The surface this nanobody covers is a short strand and a neighbouring helix on a DUF4160 domain-containing protein from Cytophagaceae. The strand offers backbone hydrogen-bonding groups, while the helix mixes charged and hydrophobic side chains. The binding effects described here, like the structures behind them, are computed rather than measured.

Target sequence: MPTIFRKQGWRVFFYSNEGNEQMHIHAIKGETEVKYWISQKLNMISYANSFNLKPMQQREIEELLIEQLPRIIKTWNNYFNFYQ

Starting nanobody: QVQLQESGGGLVQAGGSLRLSCAASGHTRRIFAVGWFRQAPGKEREFVGAINLGNGDTSYADSVKDRFTISRDNAKNTVYLEMNNLKPEDTAVYYCAASVVIRDDLSGEGGYHYWGQGTQVTVSS

This is the structural model for those sequences.
């Protein structure tokens, strides 16, 4: 489970065996879990699902992911795909 | 880096109509959706309606369905809330908000990242 970054108590990562899926990340903080799809084409993130996510936490994690989007895309591509 | 400004609020008689505007500036191409929320004194802020700027789909709270309409003018980077057949219960501060994250359910305030300052709508009986 490669970690992309840790910030504000969140760990943002992906599973090493999911490289054939659409680009995505998982984020955890305590008992809260959330998944987002990443559209490199649109330079946007897309909510997928969550467990125990409250509205203020949702805003917090989404603002972090928006800020870190270039790093997320770079980290995924370096791990899974060097030529696309 | 998105800024939102509501306008068009005021005092209106019950049964009347009012149109609110939400003008967006800054990095507006990043906006996926615009939502309208309202907060009456002593109540929690509640969802009114939203528009998906990608496909134009709209959604509304049951309490305003068939009376309120959301539209947009892409040339002006402006979203409108047209309110018809207004009732005293519609009295509130109305906020517009922008989401920069793609999602199906636009009713949750936690999915909105930029907010206007609000505009007062008062409906007299």
């Amino acid at each position: 489970m490669p970690t992309i970054f840790r910030k504000q108590g969140w760990r943002v990562f992906f599973y090493s065996n999911e490289g054939n899926e659409q680009m995505h990340i998982h984020a955890i903080k305590g008992e809260t879990e959330v998944k987002y799809w990443i559209s490199q084409k649109l330079n946007m993130i897309s909510y997928a699902n969550s467990f125990n996510l409250k509205p203020m936490q949702q805003r917090e994690i989404e603002e972090l992911l928006i800020e870190q989007l270039p790093r997320i895309i770079k980290t995924w591509n370096n791990y899974f795909n060097f030529y696309q | 880096q998105v800024q939102l400004q509501e306008s068009g609020g005021g005092l209106v008689q019950a049964g009347g109509s009012l149109r609110l505007s939400c003008a967006a500036s800054g990095h507006t191409r990043r906006i996926f959706a615009v939502g309208w929320f309202r907060q009456a004194p002593g109540k929690e802020r509640e969802f009114v309606g939203a528009i998906n700027l990608g496909n134009g789909d709209t959604s509304y709270a049951d309490s305003v369905k068939d009376r309120f309409t959301i539209s947009r003018d892409n040339a002006k980077n402006t979203v409108y809330l047209e309110m018809n057949n207004l009732k005293p219960e519609d009295t509130a501060v109305y906020y517009c908000a922008a989401s920069v994250v793609i999602r199906d359910d636009l009713s949750g305030e936690g999915g909105y990242h930029y907010w206007g300052q609000g505009t007062q709508v008062t409906v007299s009986s």

Numbering runs sequentially along each chain, without an antibody scheme. Target residues are labelled as such, and all others belong to the binder. At the start, CDR3 supplies the main contacts: I102 pairs its backbone with target I45 and Y47, V100 and V101 make packing contacts, and R103 and H113 engage target E62. Each design is compared with the parent sequence, the best one so far.

What happens when CDR3 takes the swaps E109D and G110R?

Result: The design is predicted to bind far worse. E109 and G110 both only graze target R59, and the variant cannot be placed reliably. An arginine beside that positive charge may be repelled, though the shortened acid at 109 could also contribute.

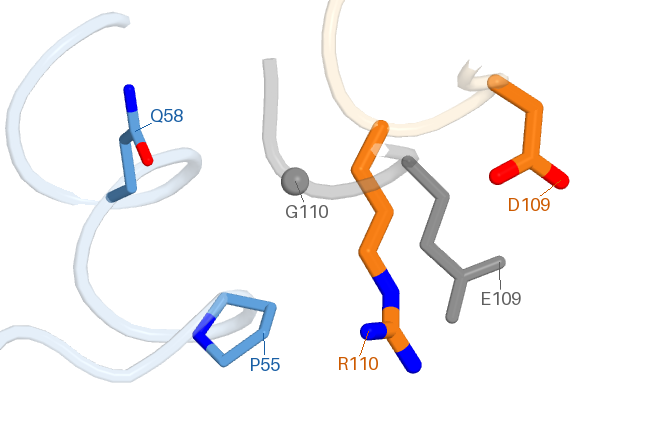
G110R and E109D are shown near target P55 and Q58, with old side chains gray, new ones orange and target residues blue. Only one of the repeated predictions is pictured each time, with dashes for its possible hydrogen bonds; some don't hold up in repeat predictions, and the text doesn't count them.

How do R30W and V34I in CDR1 affect binding?

Result: Predicted binding is about the same, so the parent sequence stays. R30 only brushes target M44 and I66, whereas W30 packs against target I66 and E67. Position 34 has no steady contact either way. The pose shifts, bringing F32 onto target M44 but breaking I102's backbone bond to target Y47, so gains and losses may cancel.

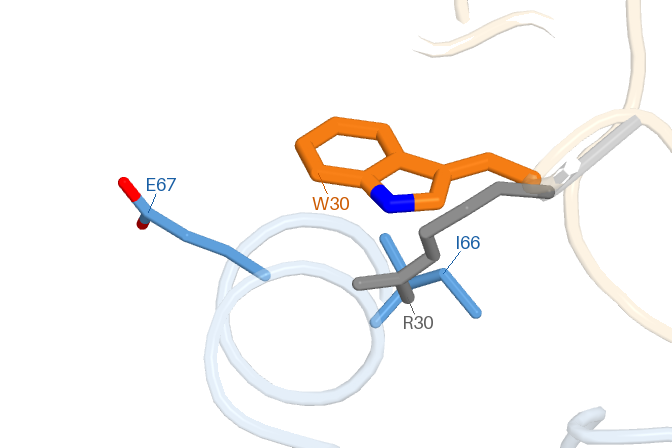
R30W is shown by target I66 and E67, with the old binder laid onto the new pose.

What follows from R30Y in CDR1 with R103S in CDR3?

Result: The pair is expected to hurt badly. Serine cannot reproduce R103's salt bridge with target E62, and no dependable pose emerges. Since position 30 accommodates another aromatic residue, the missing bridge is the likelier cause.

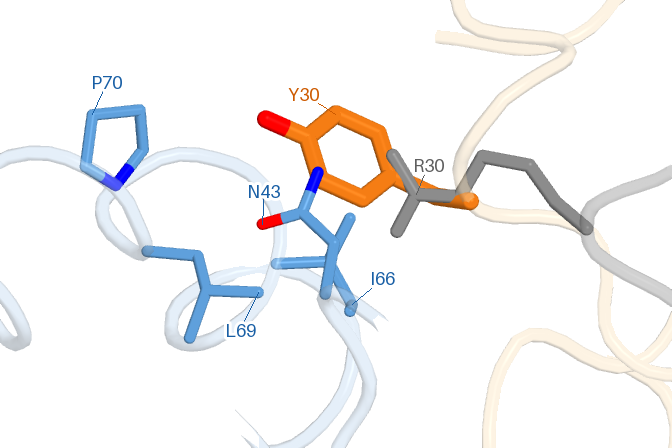
R30Y is shown near target N43, I66, L69 and P70.

How does CDR3 respond to R103F and G110D?

Result: The modelled interaction gets much weaker. Phenylalanine removes the charge that pairs with target E62, while aspartate adds one near target R59. The binder's placement becomes too uncertain to read contacts, but losing R103 is a feature shared with the previous design.

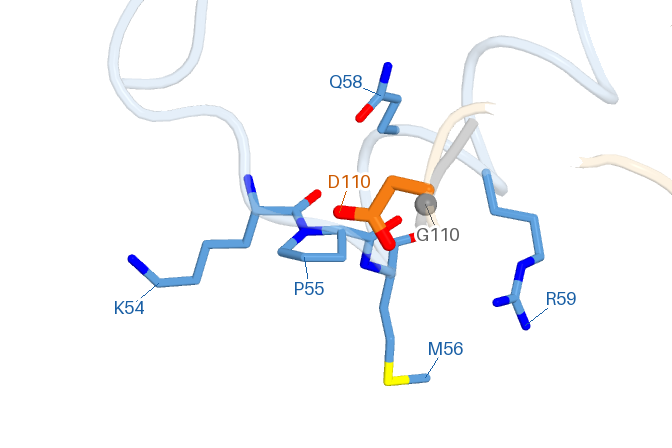
G110D is shown near target P55, Q58 and R59, with the variant laid onto the earlier pose.

What if R30W is combined with G110D?

Result: This design is predicted to bind better and becomes the parent sequence. W30 again lies against target I66 and E67. Where glycine made only a glancing contact, D110 forms a salt bridge and a backbone hydrogen bond with target R59. F32 gains target M44, and framework R45 no longer sits close to the like charge of target R59, although I102 loses its bond to target Y47. Since R30W with V34I changes little, the new charge pair plausibly helps, but neither swap is tested alone.

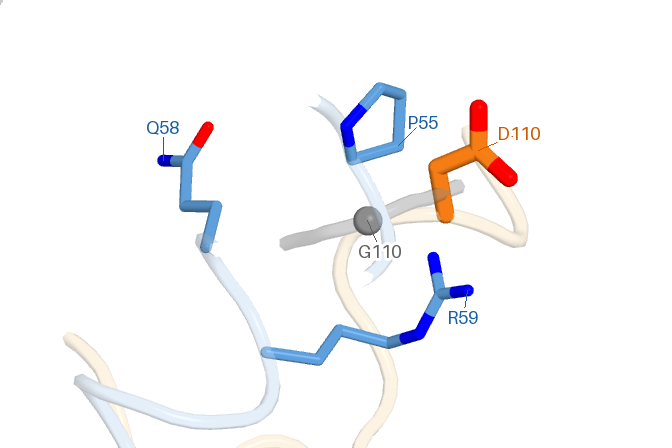
G110D is shown beside target P55, Q58 and R59.

What do F32T in CDR1 and I102L in CDR3 do?

Result: They are predicted to be very damaging. The small threonine hardly reaches target M44, which F32 covers. I102 packs along target M44, I45 and S46 and bonds to the I45 backbone, whereas leucine keeps only the M44 contact. Both swaps loosen the hold on the strand, so either may be responsible.

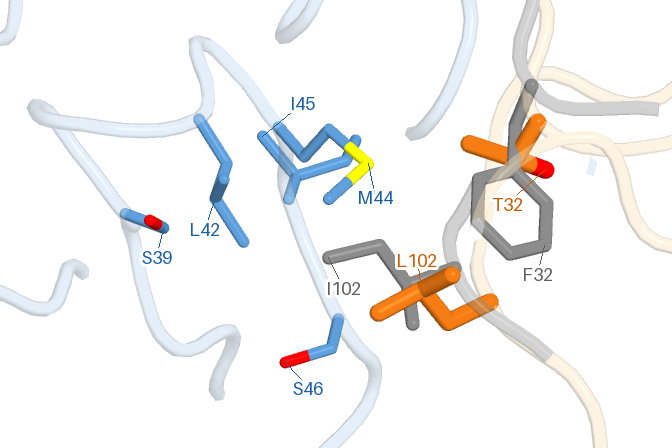
I102L and F32T are shown by target M44, I45 and S46.

How does the binder fare with R29S in CDR1 and V100I in CDR3?

Result: It is expected to be a stronger binder, and both swaps carry forward. Position 29 only skims target M44, before and after. The larger I100 keeps valine's contact with target I66 and also reaches target E63, which H113 stops packing against. Fuller packing on the helix is a reasonable explanation, though removing the arginine may matter too.

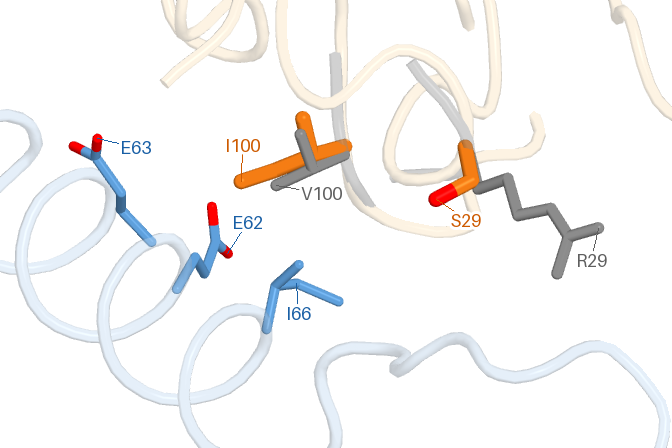
V100I and R29S are shown with target E62, E63 and I66.

What comes of I102L and Y114D in CDR3?

Result: Much weaker binding is predicted, with no reliable pose. The swaps alter the strand contact at 102 and remove a tyrosine that packs against and hydrogen-bonds to target E63. Aspartate would instead bring a like charge toward that glutamate.

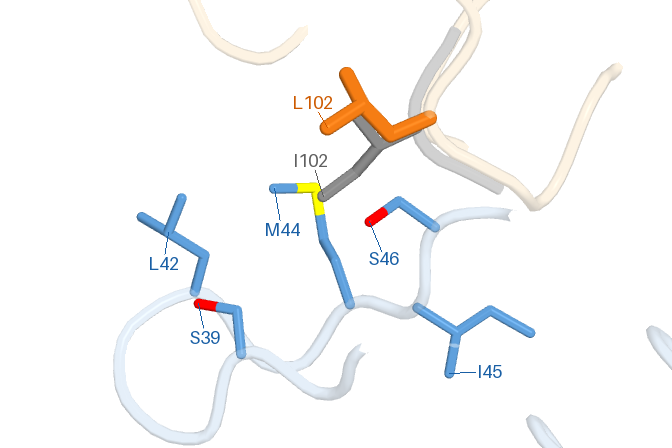
I102L is shown near target M44, I45 and S46.

What is the effect of I100S and H113V in CDR3?

Result: The design is expected to be a far weaker binder, and its position is unresolved. Serine lacks the bulk that I100 lays against target E63 and I66. Valine cannot make H113's side-chain hydrogen bond to target E62 and may also lose its packing on target R59.

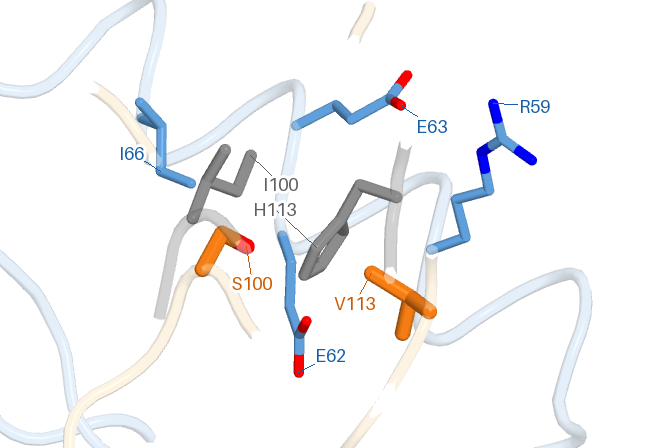
I100S and H113V are shown by target R59, E62, E63 and I66.

What happens with two tryptophans in CDR3, V101W and D110W?

Result: The modelled interaction weakens sharply, leaving no trustworthy pose. V101 fits against target I45 and E62, between strand and helix, where a large ring may not have room. W110 also gives up the charge that pairs with target R59.

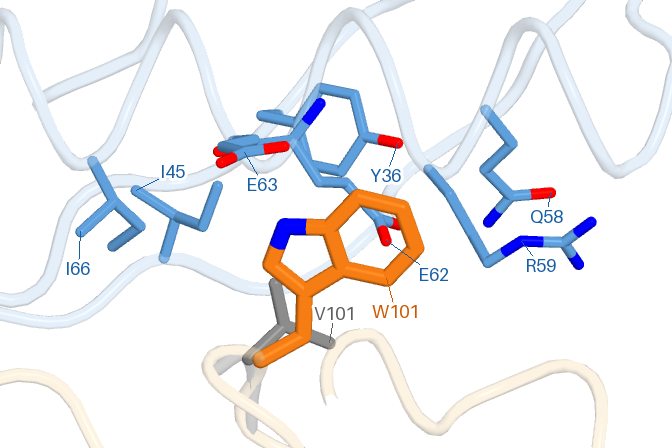
V101W is shown near target Y36, I45 and E62, with the variant laid onto the earlier pose.

What if CDR3 takes I102L and D110G?

Result: The swaps are expected to hurt greatly. Leucine keeps the backbone bond to target I45, but packs on target L42 and S46 instead of spanning M44 to S46. Glycine loses both links to target R59, and H113 slips off that residue too. R103 regains a salt bridge with target E62, absent in the parent sequence, without making up the difference.

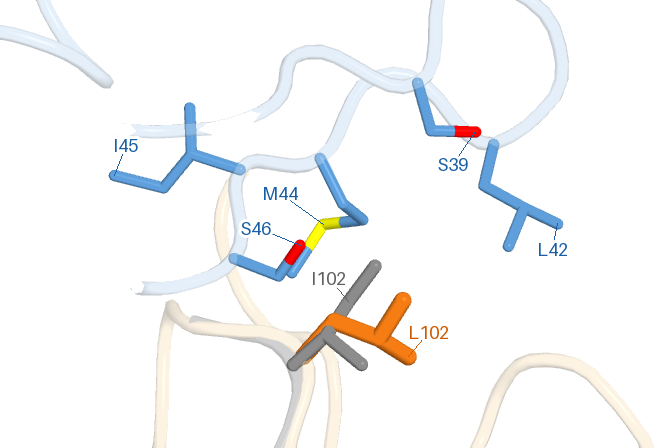
I102L is shown with target L42, M44, I45 and S46.

And if I102L is paired with D110K?

Result: This design is predicted to bind far worse. Leucine again shifts toward target L42. K110 retains the backbone hydrogen bond to target R59 but replaces the salt bridge with a like charge, and H113 loses its packing there. Backbone bonds at both sites evidently do not suffice.

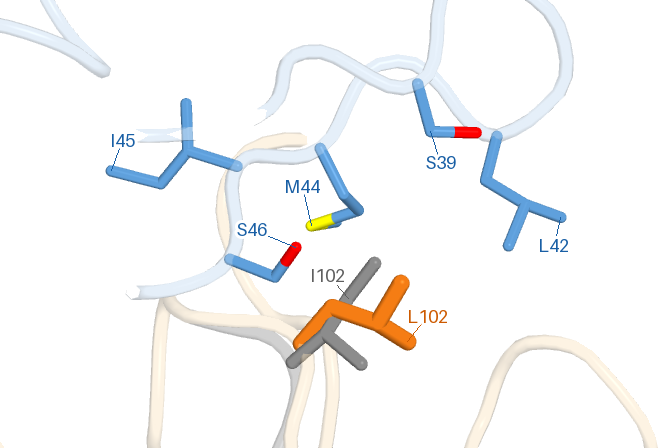
I102L is shown alongside target L42, I45 and S46.

How do I102Y and Y114R in CDR3 play out?

Result: Together they are predicted to be highly damaging. R114 trades tyrosine's packing and hydrogen bond for a salt bridge with target E63, and R103 bridges to target E62. However, Y102 keeps only target M44, losing the backbone pairing, and F32 leaves that methionine. Added salt bridges seem unable to offset the lost packing and strand pairing.

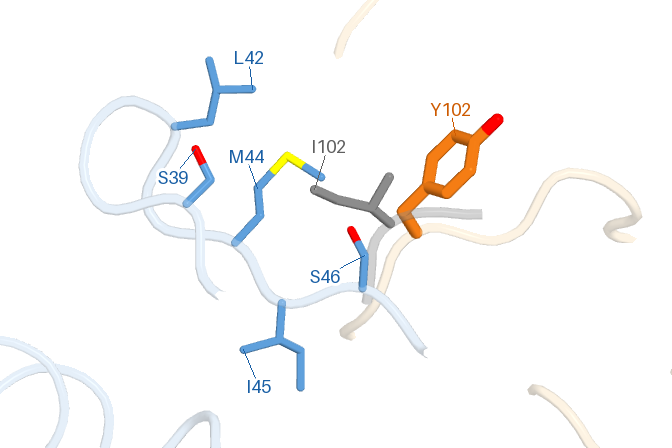
I102Y is shown near target M44, I45 and S46.

What follows from W30R in CDR1 and D110E in CDR3?

Result: The modelled interaction gets much weaker. Arginine keeps tryptophan's contact with target I66 but loses E67, and Y114 stops packing on target E63. Glutamate has the same charge as aspartate yet scarcely meets target R59, which suggests that length matters at 110 as well as charge.

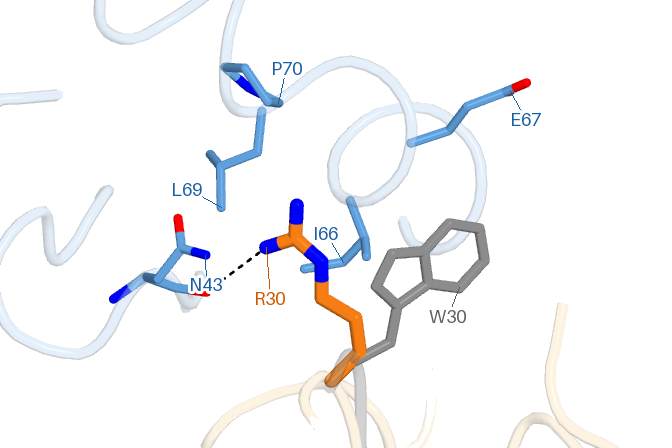
W30R is shown by target I66, E67 and P70.

What about F32H in CDR1 with I102E in CDR3?

Result: A far weaker binder is expected. Histidine still packs on target M44, as phenylalanine does. E102 also touches it, but loses target I45 and S46 along with the backbone bond. A flexible, charged side chain probably suits this strand poorly, though histidine's polarity may add to the cost.

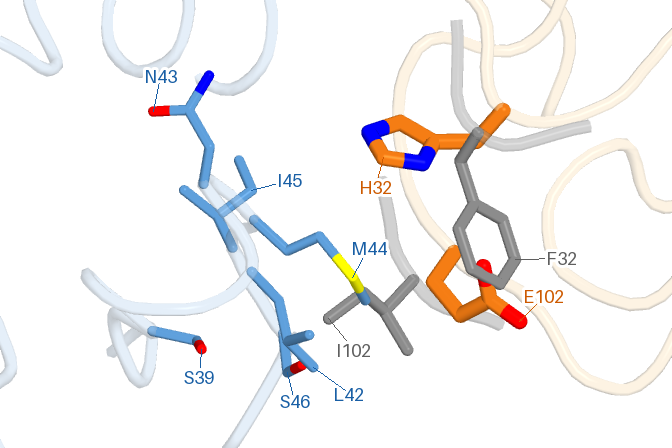
I102E and F32H are shown with target M44, I45 and S46.

What do S99D and G111D bring to CDR3?

Result: They are predicted to be advantageous, and this design becomes the parent sequence. Position 99 makes no steady target contact as either residue, while D111 gains a hydrogen bond to target Q58 that glycine lacks. R103 bridges to target E62, H113 packs against it, and D110 settles on target P55 while losing its salt bridge with target R59. The gain may come from this wider rearrangement, and the contacts reveal no role for D99.

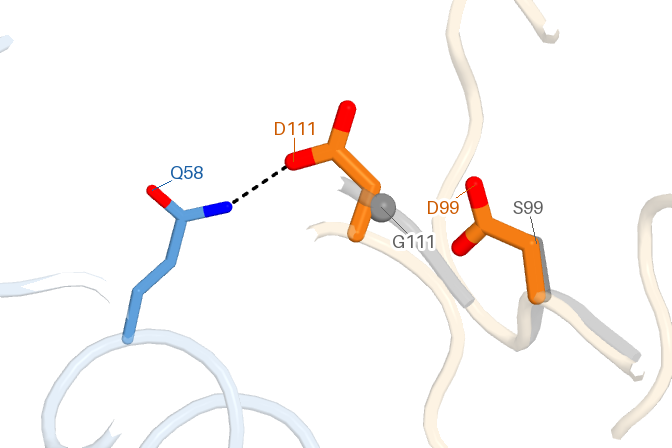
G111D and S99D are shown with target Q58.

How do D110L and Y112Q in CDR3 affect the design?

Result: It is predicted to bind much worse and has no dependable placement. Leucine replaces an aspartate that rests on target P55 and makes a backbone bond to target R59. Y112 only grazes target R59, so D110L is the more obvious suspect, although the tyrosine could support the loop's shape.

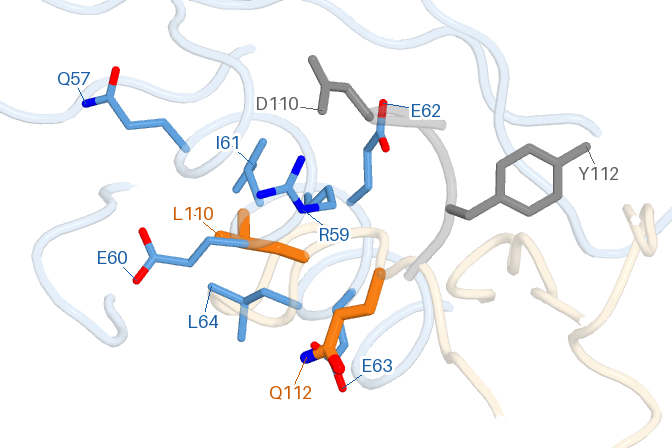
D110L and Y112Q are shown near target R59 and E62, with the variant laid onto the earlier pose.

What happens with I31D in CDR1 and H113Y in CDR3?

Result: These swaps are expected to hurt severely, and the pose becomes uncertain. I31 has only a faint contact with target M44, but H113 packs on target R59 and E62 and hydrogen-bonds to the latter. The longer tyrosine may not fit that geometry, and a charge at 31 might disturb CDR1.

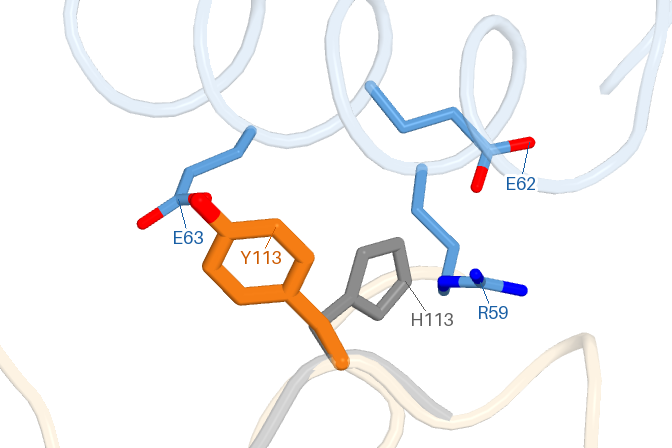
H113Y is shown by target R59, E62 and E63, with the variant laid onto the earlier pose.

The best design overall carries R29S, R30W, S99D, V100I, G110D and G111D. It is predicted to bind far better than the starting nanobody, with a confidently modelled interface.

Final sequence: QVQLQESGGGLVQAGGSLRLSCAASGHTSWIFAVGWFRQAPGKEREFVGAINLGNGDTSYADSVKDRFTISRDNAKNTVYLEMNNLKPEDTAVYYCAADIVIRDDLSGEDDYHYWGQGTQVTVSS

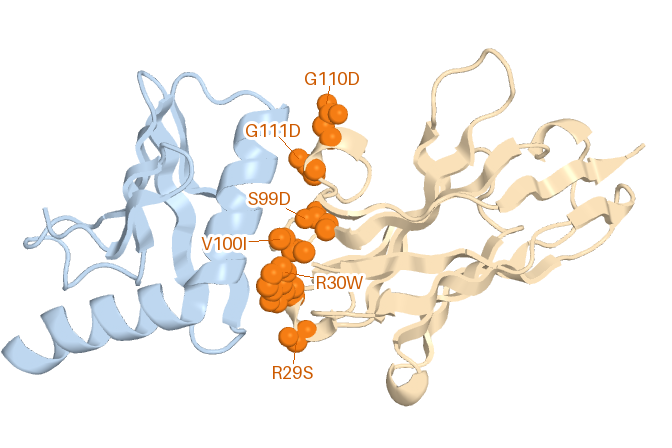
The final complex is shown with the target pale blue, the binder pale orange and side chains that differ from the start as orange spheres.

Because the swaps come in pairs, individual preferences remain inferences. On the target's strand, the predictions favor isoleucine at 102, packing along target M44 to S46 and pairing with the I45 backbone, with F32 covering target M44. Isoleucine's branching near the backbone suits an extended strand, which may explain why every design with leucine, tyrosine or glutamate there fares poorly.

Along the helix, they favor W30 and I100 packing around target I66, and a compact V101 between target I45 and E62. Polar partners complete the interface: R103 and H113 for target E62, Y114 for target E63, and short acidic side chains at 110 and 111 near target P55, Q58 and R59. The predictions argue against positive or bulky residues at 110, a large ring at 101, removing R103, and trading away strand pairing or close packing for an extra salt bridge.